A binder for this Bacillaceae acetyltransferase faces a mixed chemical problem. The site is largely helical, with leucine, isoleucine and phenylalanine side chains lying among positively charged lysines and arginines. A partner has to cover the greasy surface without burying those charges unpaired.

Target sequence: MSKKRIKNIFYKLIRYLLNLIYLVNRDLFQKLFYRFLKSMGLKIEGPPVFISRDVNFDTADLSKIIIQENVVISINVTILIHDYSITRAMIACGEEVEDELSLVKEVEIGKNCFIGAGTIILPGTVIGDNTIIGAGSVVKGHIGSNVVAAGNPCKVISTIEEYYYKQNEKNSNYLRTGV

Starting 67-residue minibinder: DHLTVRTYVFREGNTLYIITIVRDDDGNEARFIFIIVVDGKDVTITAIIIYPDGETEVYIFSVNPDD

In silico complex, binder last:
């Protein structure tokens, strides 16, 4: 049983323990979860507003995931830093391959971002500051700052400023939330 | 590739101990010890990995009143 396998078991056991704490005290969970992710190598550069307890982080190398401060990451979000698909293409194009190959690239999420539920963030994705990613998006490459982007493939649909004024004009009945 | 998992839970006052033992088919054993101390609003989790060779790693997570 390798050290890497044992560390992956540890990661899963801690996630399970934190999920139990969530059921009792959500604020305590968020504080402990933040410290846990940071201690496991995830580069969290400042406190998040909220990271859902079910976010699936690619544990191949957590140090390849960079999250800036004041971020909201919703439920069922998956963040990937490695991709094995290249070996299938190499075989299909007539190469004889001895080993499975993977592409490993960093992911960075800028300050004050909102990542919508069910989003998949692919290896090498960079999301700029103050950006909203719509639910169910598949994000690859560079998404700029101060935008709203959505879809598969994820594309910019408006500026954050346009979104702000449109929402204020249309909706004046906001609720306070205790995320 | 088959793992046997056993978990033991003990409580002494404001401290909860959770010990998980994982054994593979070759008899290699890893132990995970979680020590949860609750003192008023302060919560500290000490998590210990004991590898089959006896090497250990310790992680300490705490929430303070000012966090």
């Amino acid at each position: 049983m390798s050290k890497k396998r044992i560390k992956n078991i540890f990661y899963k056991l801690i996630r399970y323990l934190l999920n139990l704490i969530y059921l009792v005290n959500r604020d305590l969970f968020q504080k402990l979860f933040y410290r846990f992710l940071k201690s496991m190598g995830l580069k969290i550069e400042g406190p998040p507003v909220f990271i859902s307890r079910d976010v699936n982080f690619d544990t191949a190398d957590l140090s390849k995931i960079i999250i800036q401060e004041n971020v909201v990451i919703s439920i069922n979000v998956t963040i990937l830093i490695h991709d094995y698909s290249i070996t299938r293409a190499m075989i299909a194009c007539g190469e004889e391959v001895e080993d499975e190959l993977s592409l490993v690239k960093e992911v960075e999420i800028g300050k004050n971002c909102f990542i919508g539920a069910g989003t998949i963030i692919l290896p090498g994705t960079v999301i700029g500051d103050n950006t909203i990613i719509g639910a169910g998006s598949v994000v690859k490459g560079h998404i700029g700052s101060n935008v709203v982007a959505a879809g598969n493939p994820c594309k910019v649909i408006s500026t954050i400023e346009e979104y702000y004024y449109k929402q204020n004009e249309k909706n004046s009945n906001y609720l306070r939330t205790g995320v | 590739d088959h793992l046997t998992v056993r978990t033991y839970v003990f409580r002494e006052g404001n401290t909860l101990y959770i010990i998980t033992i994982v054994r593979d088919d070759d008899g290699n054993e890893a132990r995970f010890i979680f020590i949860i101390v609750v003192d008023g609003k302060d919560v500290t989790i000490t998590a210990i990995i004991i590898y089959p060779d006896g090497e250990t790693e310790v992680y300490i997570f705490s929430v303070n009143p000012d966090d």

Nothing here was measured: structures and binding effects alike were computational predictions.

The minibinder laid a β-sheet across the helices. Each variant was compared with the reference, the best design so far. Swapped residues always belonged to the binder, and the residues they touched to the target.

## Variant 1: D1A+A47T+P52D

D1 formed a salt bridge with the target's R5, A47 lay against F10, and P52 against I6. Together, the swaps were predicted to be harmful. T47 added I14 and D52 hydrogen-bonded to the M1 backbone, but perhaps neither repaid the lost salt bridge and I6 contact.

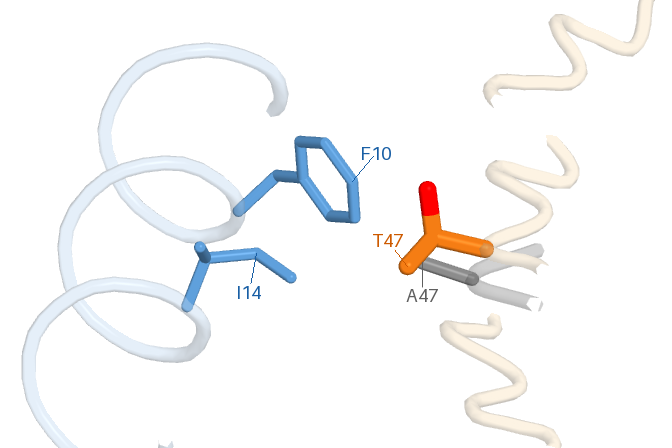
A47T near the target's F10 and I14, with the old side chain gray, the new one orange and target residues blue. Dashes in these pictures mark polar contacts in a single prediction; only those that persist from model to model count as bonds in the text.

## Variant 2: D24N+F34Y+D67G

D24 hydrogen-bonded to the target's M1 backbone, and F34 covered F10, L13, I14 and L17. D67 had a backbone hydrogen bond with K31 and a salt bridge with R35. The prediction was that this set was harmful. N24 only grazed M1, Y34 lost L17, and G67 made just a backbone bond to R35. Removing two acids beside a basic site may have contributed.

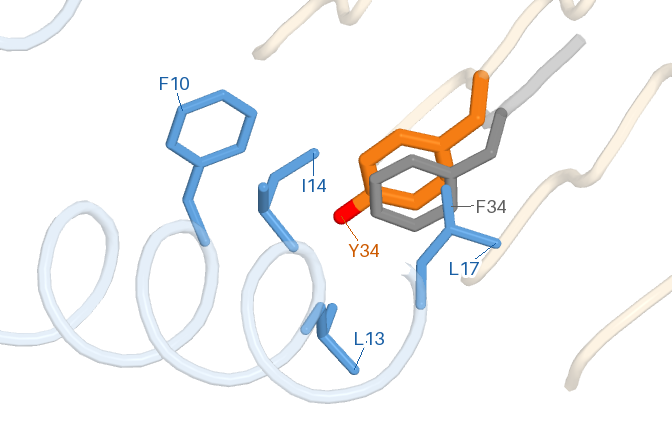
F34Y with the target's F10, L13, I14 and L17.

## Variant 3: S62G

S62 made a backbone hydrogen bond with the target's R35. Glycine was predicted to be harmless, and the reference stayed. The bond survived, presumably because it needed no side chain.

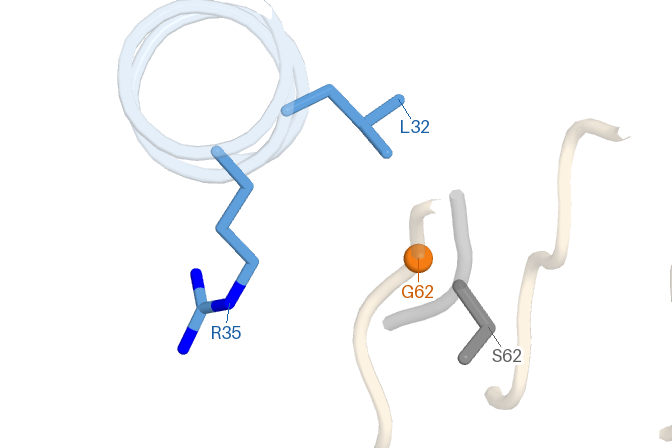
S62G beside the target's L32 and R35.

## Variant 4: L3I+V43A+A47L

L3 rested on the target's R5, V43 on L28, and A47 on F10. This combination came out as harmful in the prediction. L47 reached I14 and F36 as well, but I3 made only glancing contacts, A43 let go, and the binder's I45 lost L17 and L32. The larger leucine may have displaced neighboring packing.

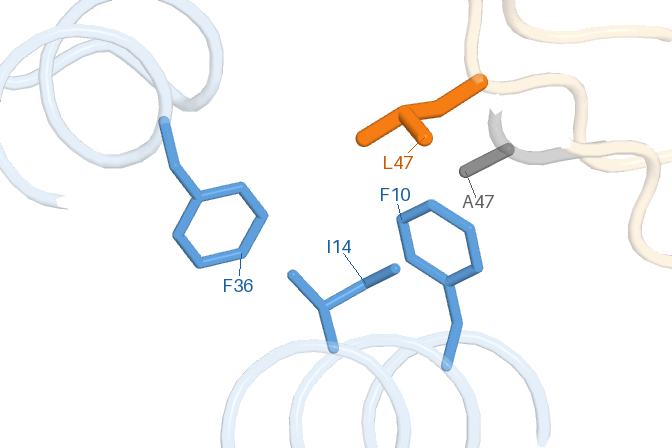
A47L among the target's F10, I14 and F36.

## Variant 5: T20V

T20 touched the target's L13. The swap was predicted to be harmless, without displacing the reference. Valine, similar in shape to threonine, kept that contact, suggesting that the hydroxyl was dispensable.

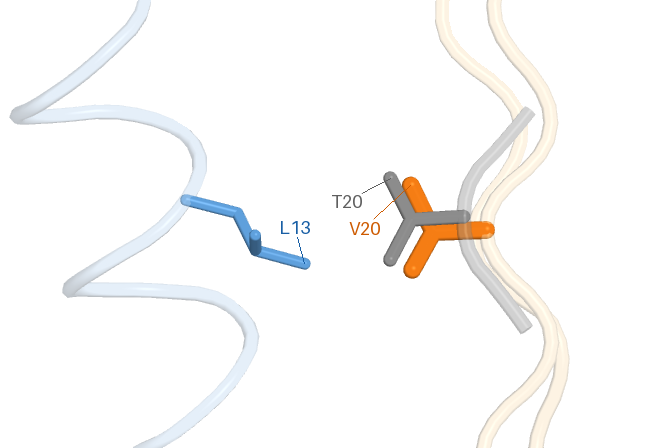
T20V next to the target's L13.

## Variant 6: T20I+V22I+Y51F

T20 met the target's L13, V22 met I9, and Y51 lay along K3 and I6. These swaps were modelled as harmless but brought no gain. I20 kept L13, I22 shifted to M1, and F51 added K7. Apparently this region tolerated modest increases in hydrophobicity.

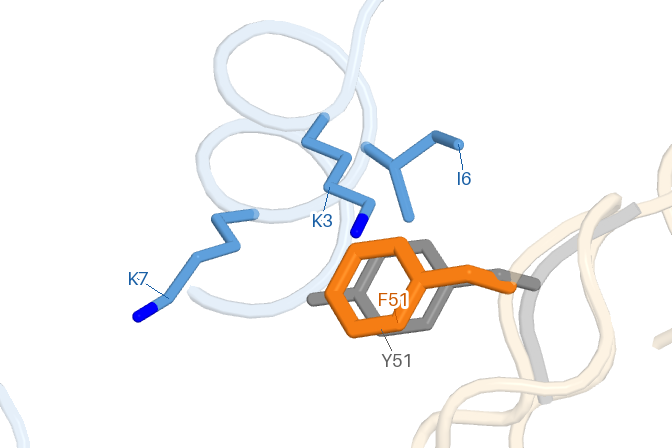
Y51F with the target's K3, I6 and K7.

## Variant 7: P65M

P65, in the binder's tail, had no lasting contact with the target. Methionine was predicted to be harmless, leaving the reference in place. It touched L28 and made a backbone hydrogen bond with K31; the contacts did not explain why this earned nothing.

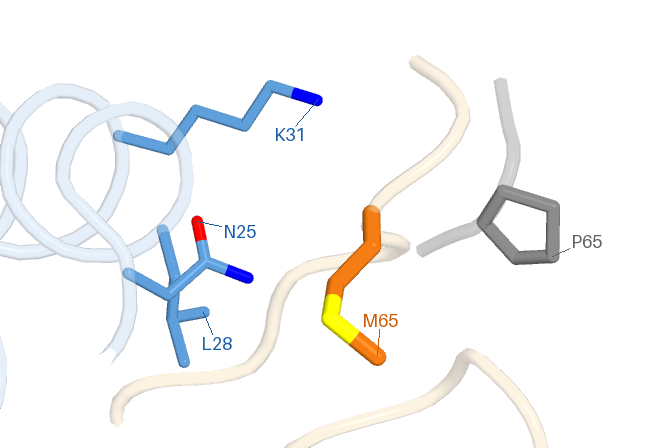
P65M near the target's N25, L28 and K31, with the old binder laid onto the new pose.

## Variant 8: A30P+A47S+Y51F

A30 sat against the target's I6, A47 against F10, and Y51 against K3 and I6. The predicted effect was very harmful. S47 and F51 kept their partners, but P30 lost I6, and contacts with I9, L13 and L17 vanished elsewhere. Proline may have distorted the strand here, though serine beside a phenyl ring was also suspect.

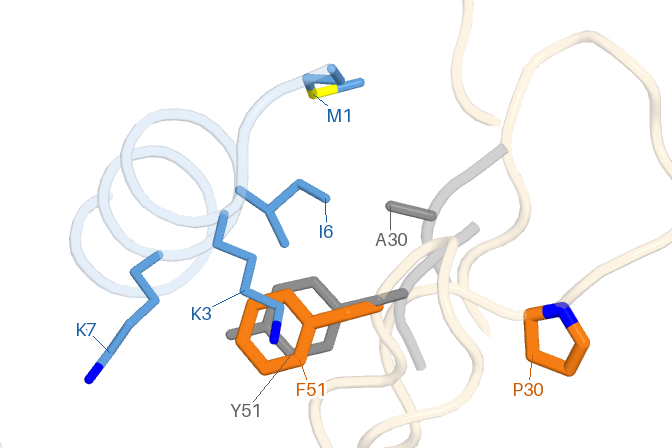
Y51F and A30P with the target's M1, K3, I6 and K7.

## Variant 9: A30G+E57Y+Y59F

A30 touched the target's I6, E57 formed a salt bridge with K7, and Y59 hydrogen-bonded to K7 while leaning on F10. Changing all three was predicted to be severely harmful. The binder could no longer be placed reliably, so its new contacts were unknown. Removing both polar partners of K7 was one plausible cause, and a strand loosened by glycine another.

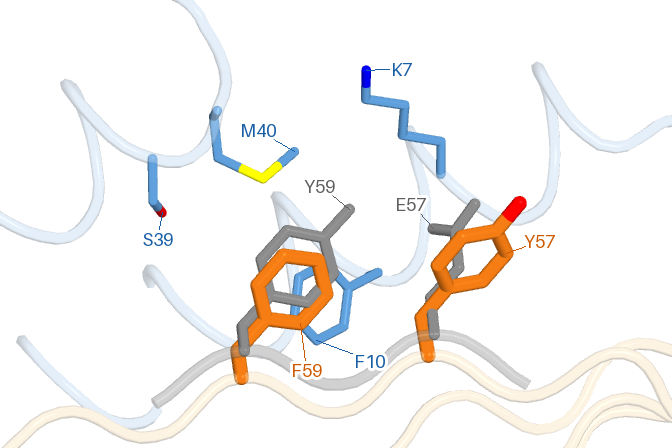
Y59F and E57Y with the target's K7, F10, S39 and M40.

## Variant 10: T20V+S62G+V63A

T20 touched the target's L13, S62 bonded through its backbone to R35, and V63 contacted L28, K31 and L32. The trio was predicted to be helpful and became the reference. V20 and G62 kept their contacts, and A63 kept K31 and L32. The binder's I36 gained L17, while its Y59 gained S39 and M40.

Smaller side chains may have let the last strand settle closer. T20V and S62G had each been neutral alone, but V63A was never tried separately, so the credit stayed with the combination.

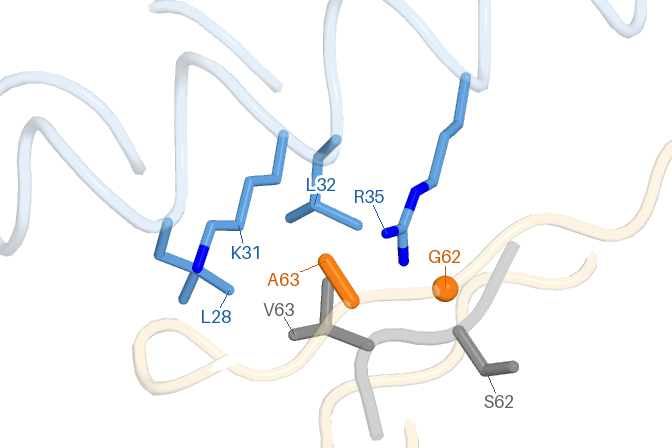
V63A and S62G beside the target's L28, K31, L32 and R35.

## Variant 11: I18T+A30E+A63P

I18 brushed the target's L17, A30 touched I6, and A63 nestled against K31 and L32. These swaps were computed to be very harmful. T18 lost contact, E30 lay against M1 and I6, and P63 traded both partners for L28. A charge on greasy surface or a disturbed last strand could have been responsible.

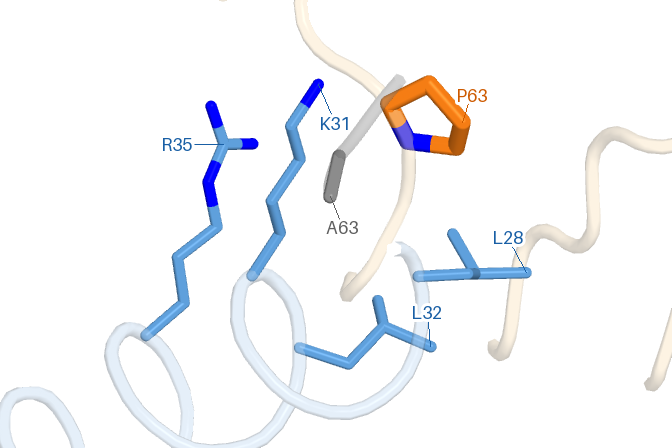
A63P with the target's L28, K31, L32 and R35.

## Variant 12: A63Q

A63 contacted the target's K31 and L32. On its own, glutamine was predicted to be harmful. It found no stable partner, and the binder's N64 and P65 lost their backbone bonds to K31, with P65 also leaving L28. The long polar side chain probably fitted poorly and dislodged the tail.

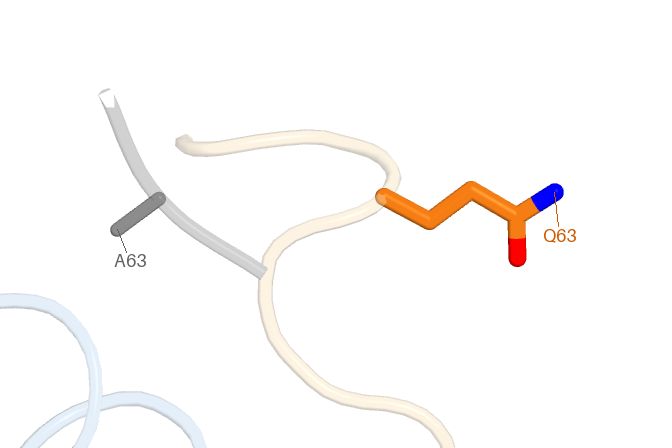
A63Q with the old binder laid onto the new pose and no target residue close enough to draw.

## Variant 13: F32M+D53F+F61V

F32 spanned the target's I6, I9, F10 and L13, and F61 spanned I14, L32, R35 and F36. D53 paired with K3. Replacing them was predicted to be highly harmful. M32 lost L13, V61 kept only L32 and F36, and F53 came away from the target. Giving up two broad rings and a salt bridge likely added up.

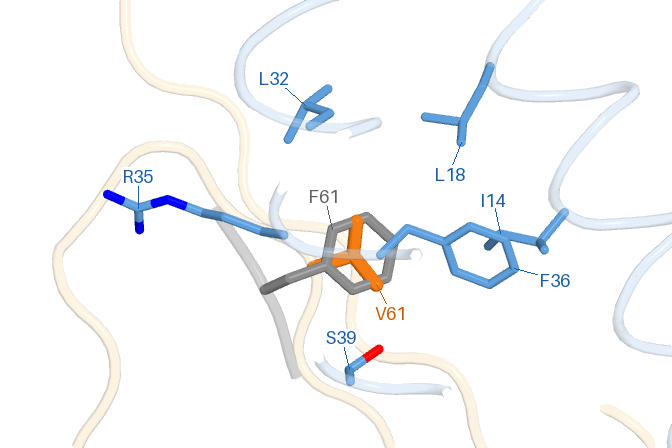
F61V among the target's I14, L18, L32, R35, F36 and S39.

## Variant 14: D67H

In this reference, D67 only skimmed the target's K31. Histidine was harmless by prediction and was not carried forward. It brushed K31 and R35, so the binder's end seemed loosely engaged either way.

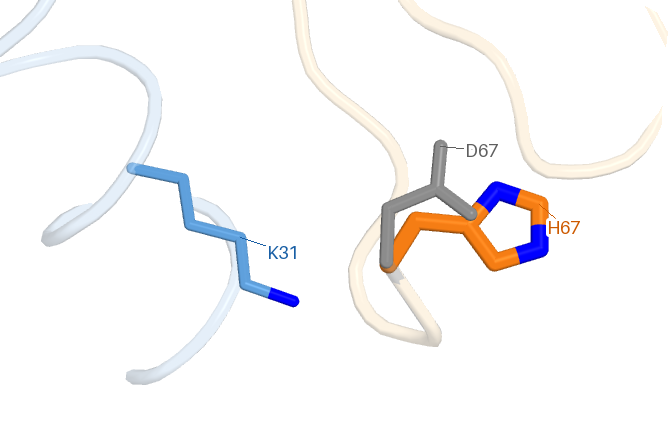
D67H near the target's K31.

## Variant 15: L3M+I36D+D53L

L3 lay on the target's R5, I36 touched L17, and D53 formed a salt bridge with K3. The set was predicted to be harmful. M3 added I9, but D36 and L53 both lost contact. Each was arguably mismatched: an acid offered to a leucine, and a leucine offered to a lysine.

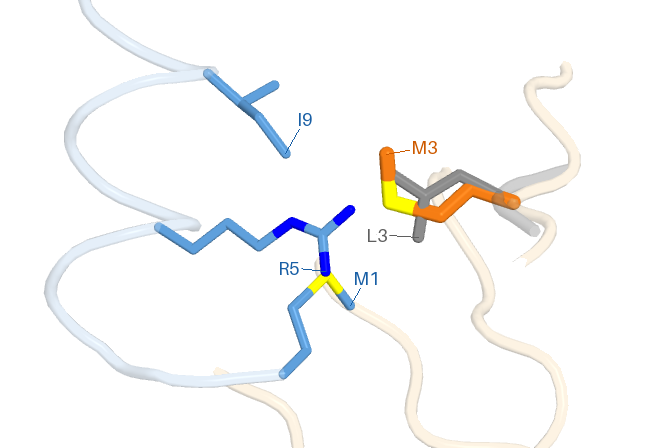
L3M with the target's M1, R5 and I9.

## Variant 16: I36V+A63I+D67I

I36 touched the target's L17, A63 met K31 and L32, and D67 grazed K31. The computed verdict was harmful. I63 added L28, but V36 and I67 made only faint contacts. The binder also lost its Y59–S39, N64–K31 and P65–L28 contacts, perhaps because bulk at position 63 pushed the strand outward.

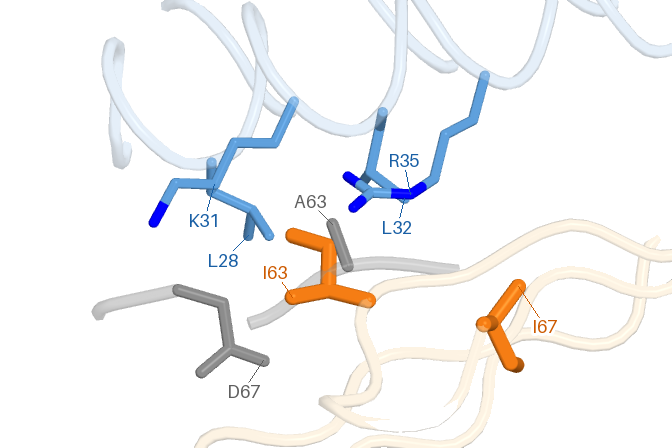
A63I and D67I with the target's L28, K31, L32 and R35.

## Variant 17: F34P

F34 covered the target's F10, L13, I14 and L17. Proline was predicted to be helpful, and this variant became the reference. P34 kept only I14 and L17, while the binder's F61 gained L18 and its I49 lost K7. A compact ring may have let the sheet sit differently, but the contacts did not clearly explain the gain, which was surprising for a proline in a strand.

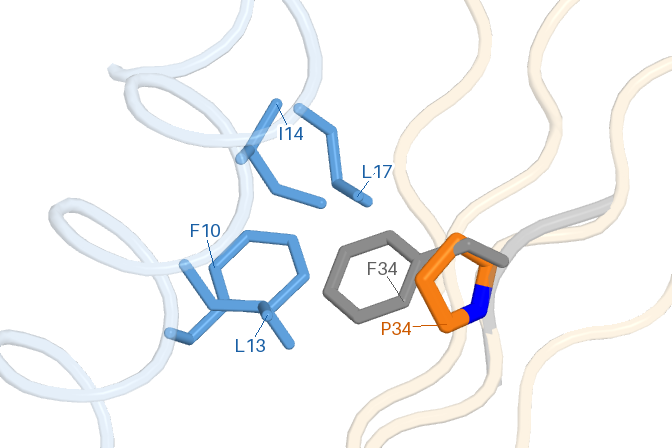
F34P with the target's F10, L13, I14 and L17.

## What this target wants from a binder

The best design was variant 17, carrying T20V+F34P+S62G+V63A. It was predicted to be far better than the start, with a confidently modelled interface.

Final sequence: DHLTVRTYVFREGNTLYIIVIVRDDDGNEARFIPIIVVDGKDVTITAIIIYPDGETEVYIFGANPDD

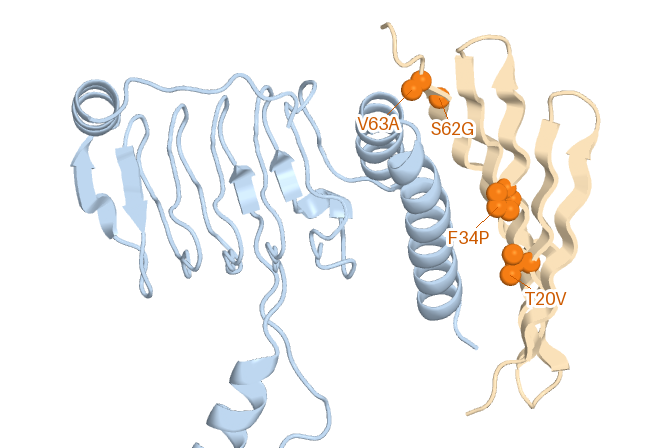
The final complex, with the target pale blue, the binder pale orange and side chains that differ from the start as orange spheres.

The predictions favored a hydrophobic center with large rings in particular places. The binder's F32 covered the target's I6, I9, F10 and L13, and its F61 covered I14, L18, L32, R35 and F36. Elsewhere they favored compact side chains: proline at binder position 34, and alanine at 30, 47 and 63. Position 20 accepted threonine, valine or isoleucine, and 62 needed only its backbone.

Around that center, the favored design answered positive charge with acids. The binder's D1 paired with the target's R5, D53 and E55 with K3, and E57 with K7, which also hydrogen-bonded to Y59. The binder's tail held the target's K31 through backbone bonds.

The predictions argued against glutamine at binder position 63 directly. Less certainly, since these swaps came in groups, they argued against stripping the acids that faced K3, R5 and K7, shrinking F32 or F61, replacing A30 or A47, and putting charge against hydrophobic surface. Extra contacts alone did not make a better design.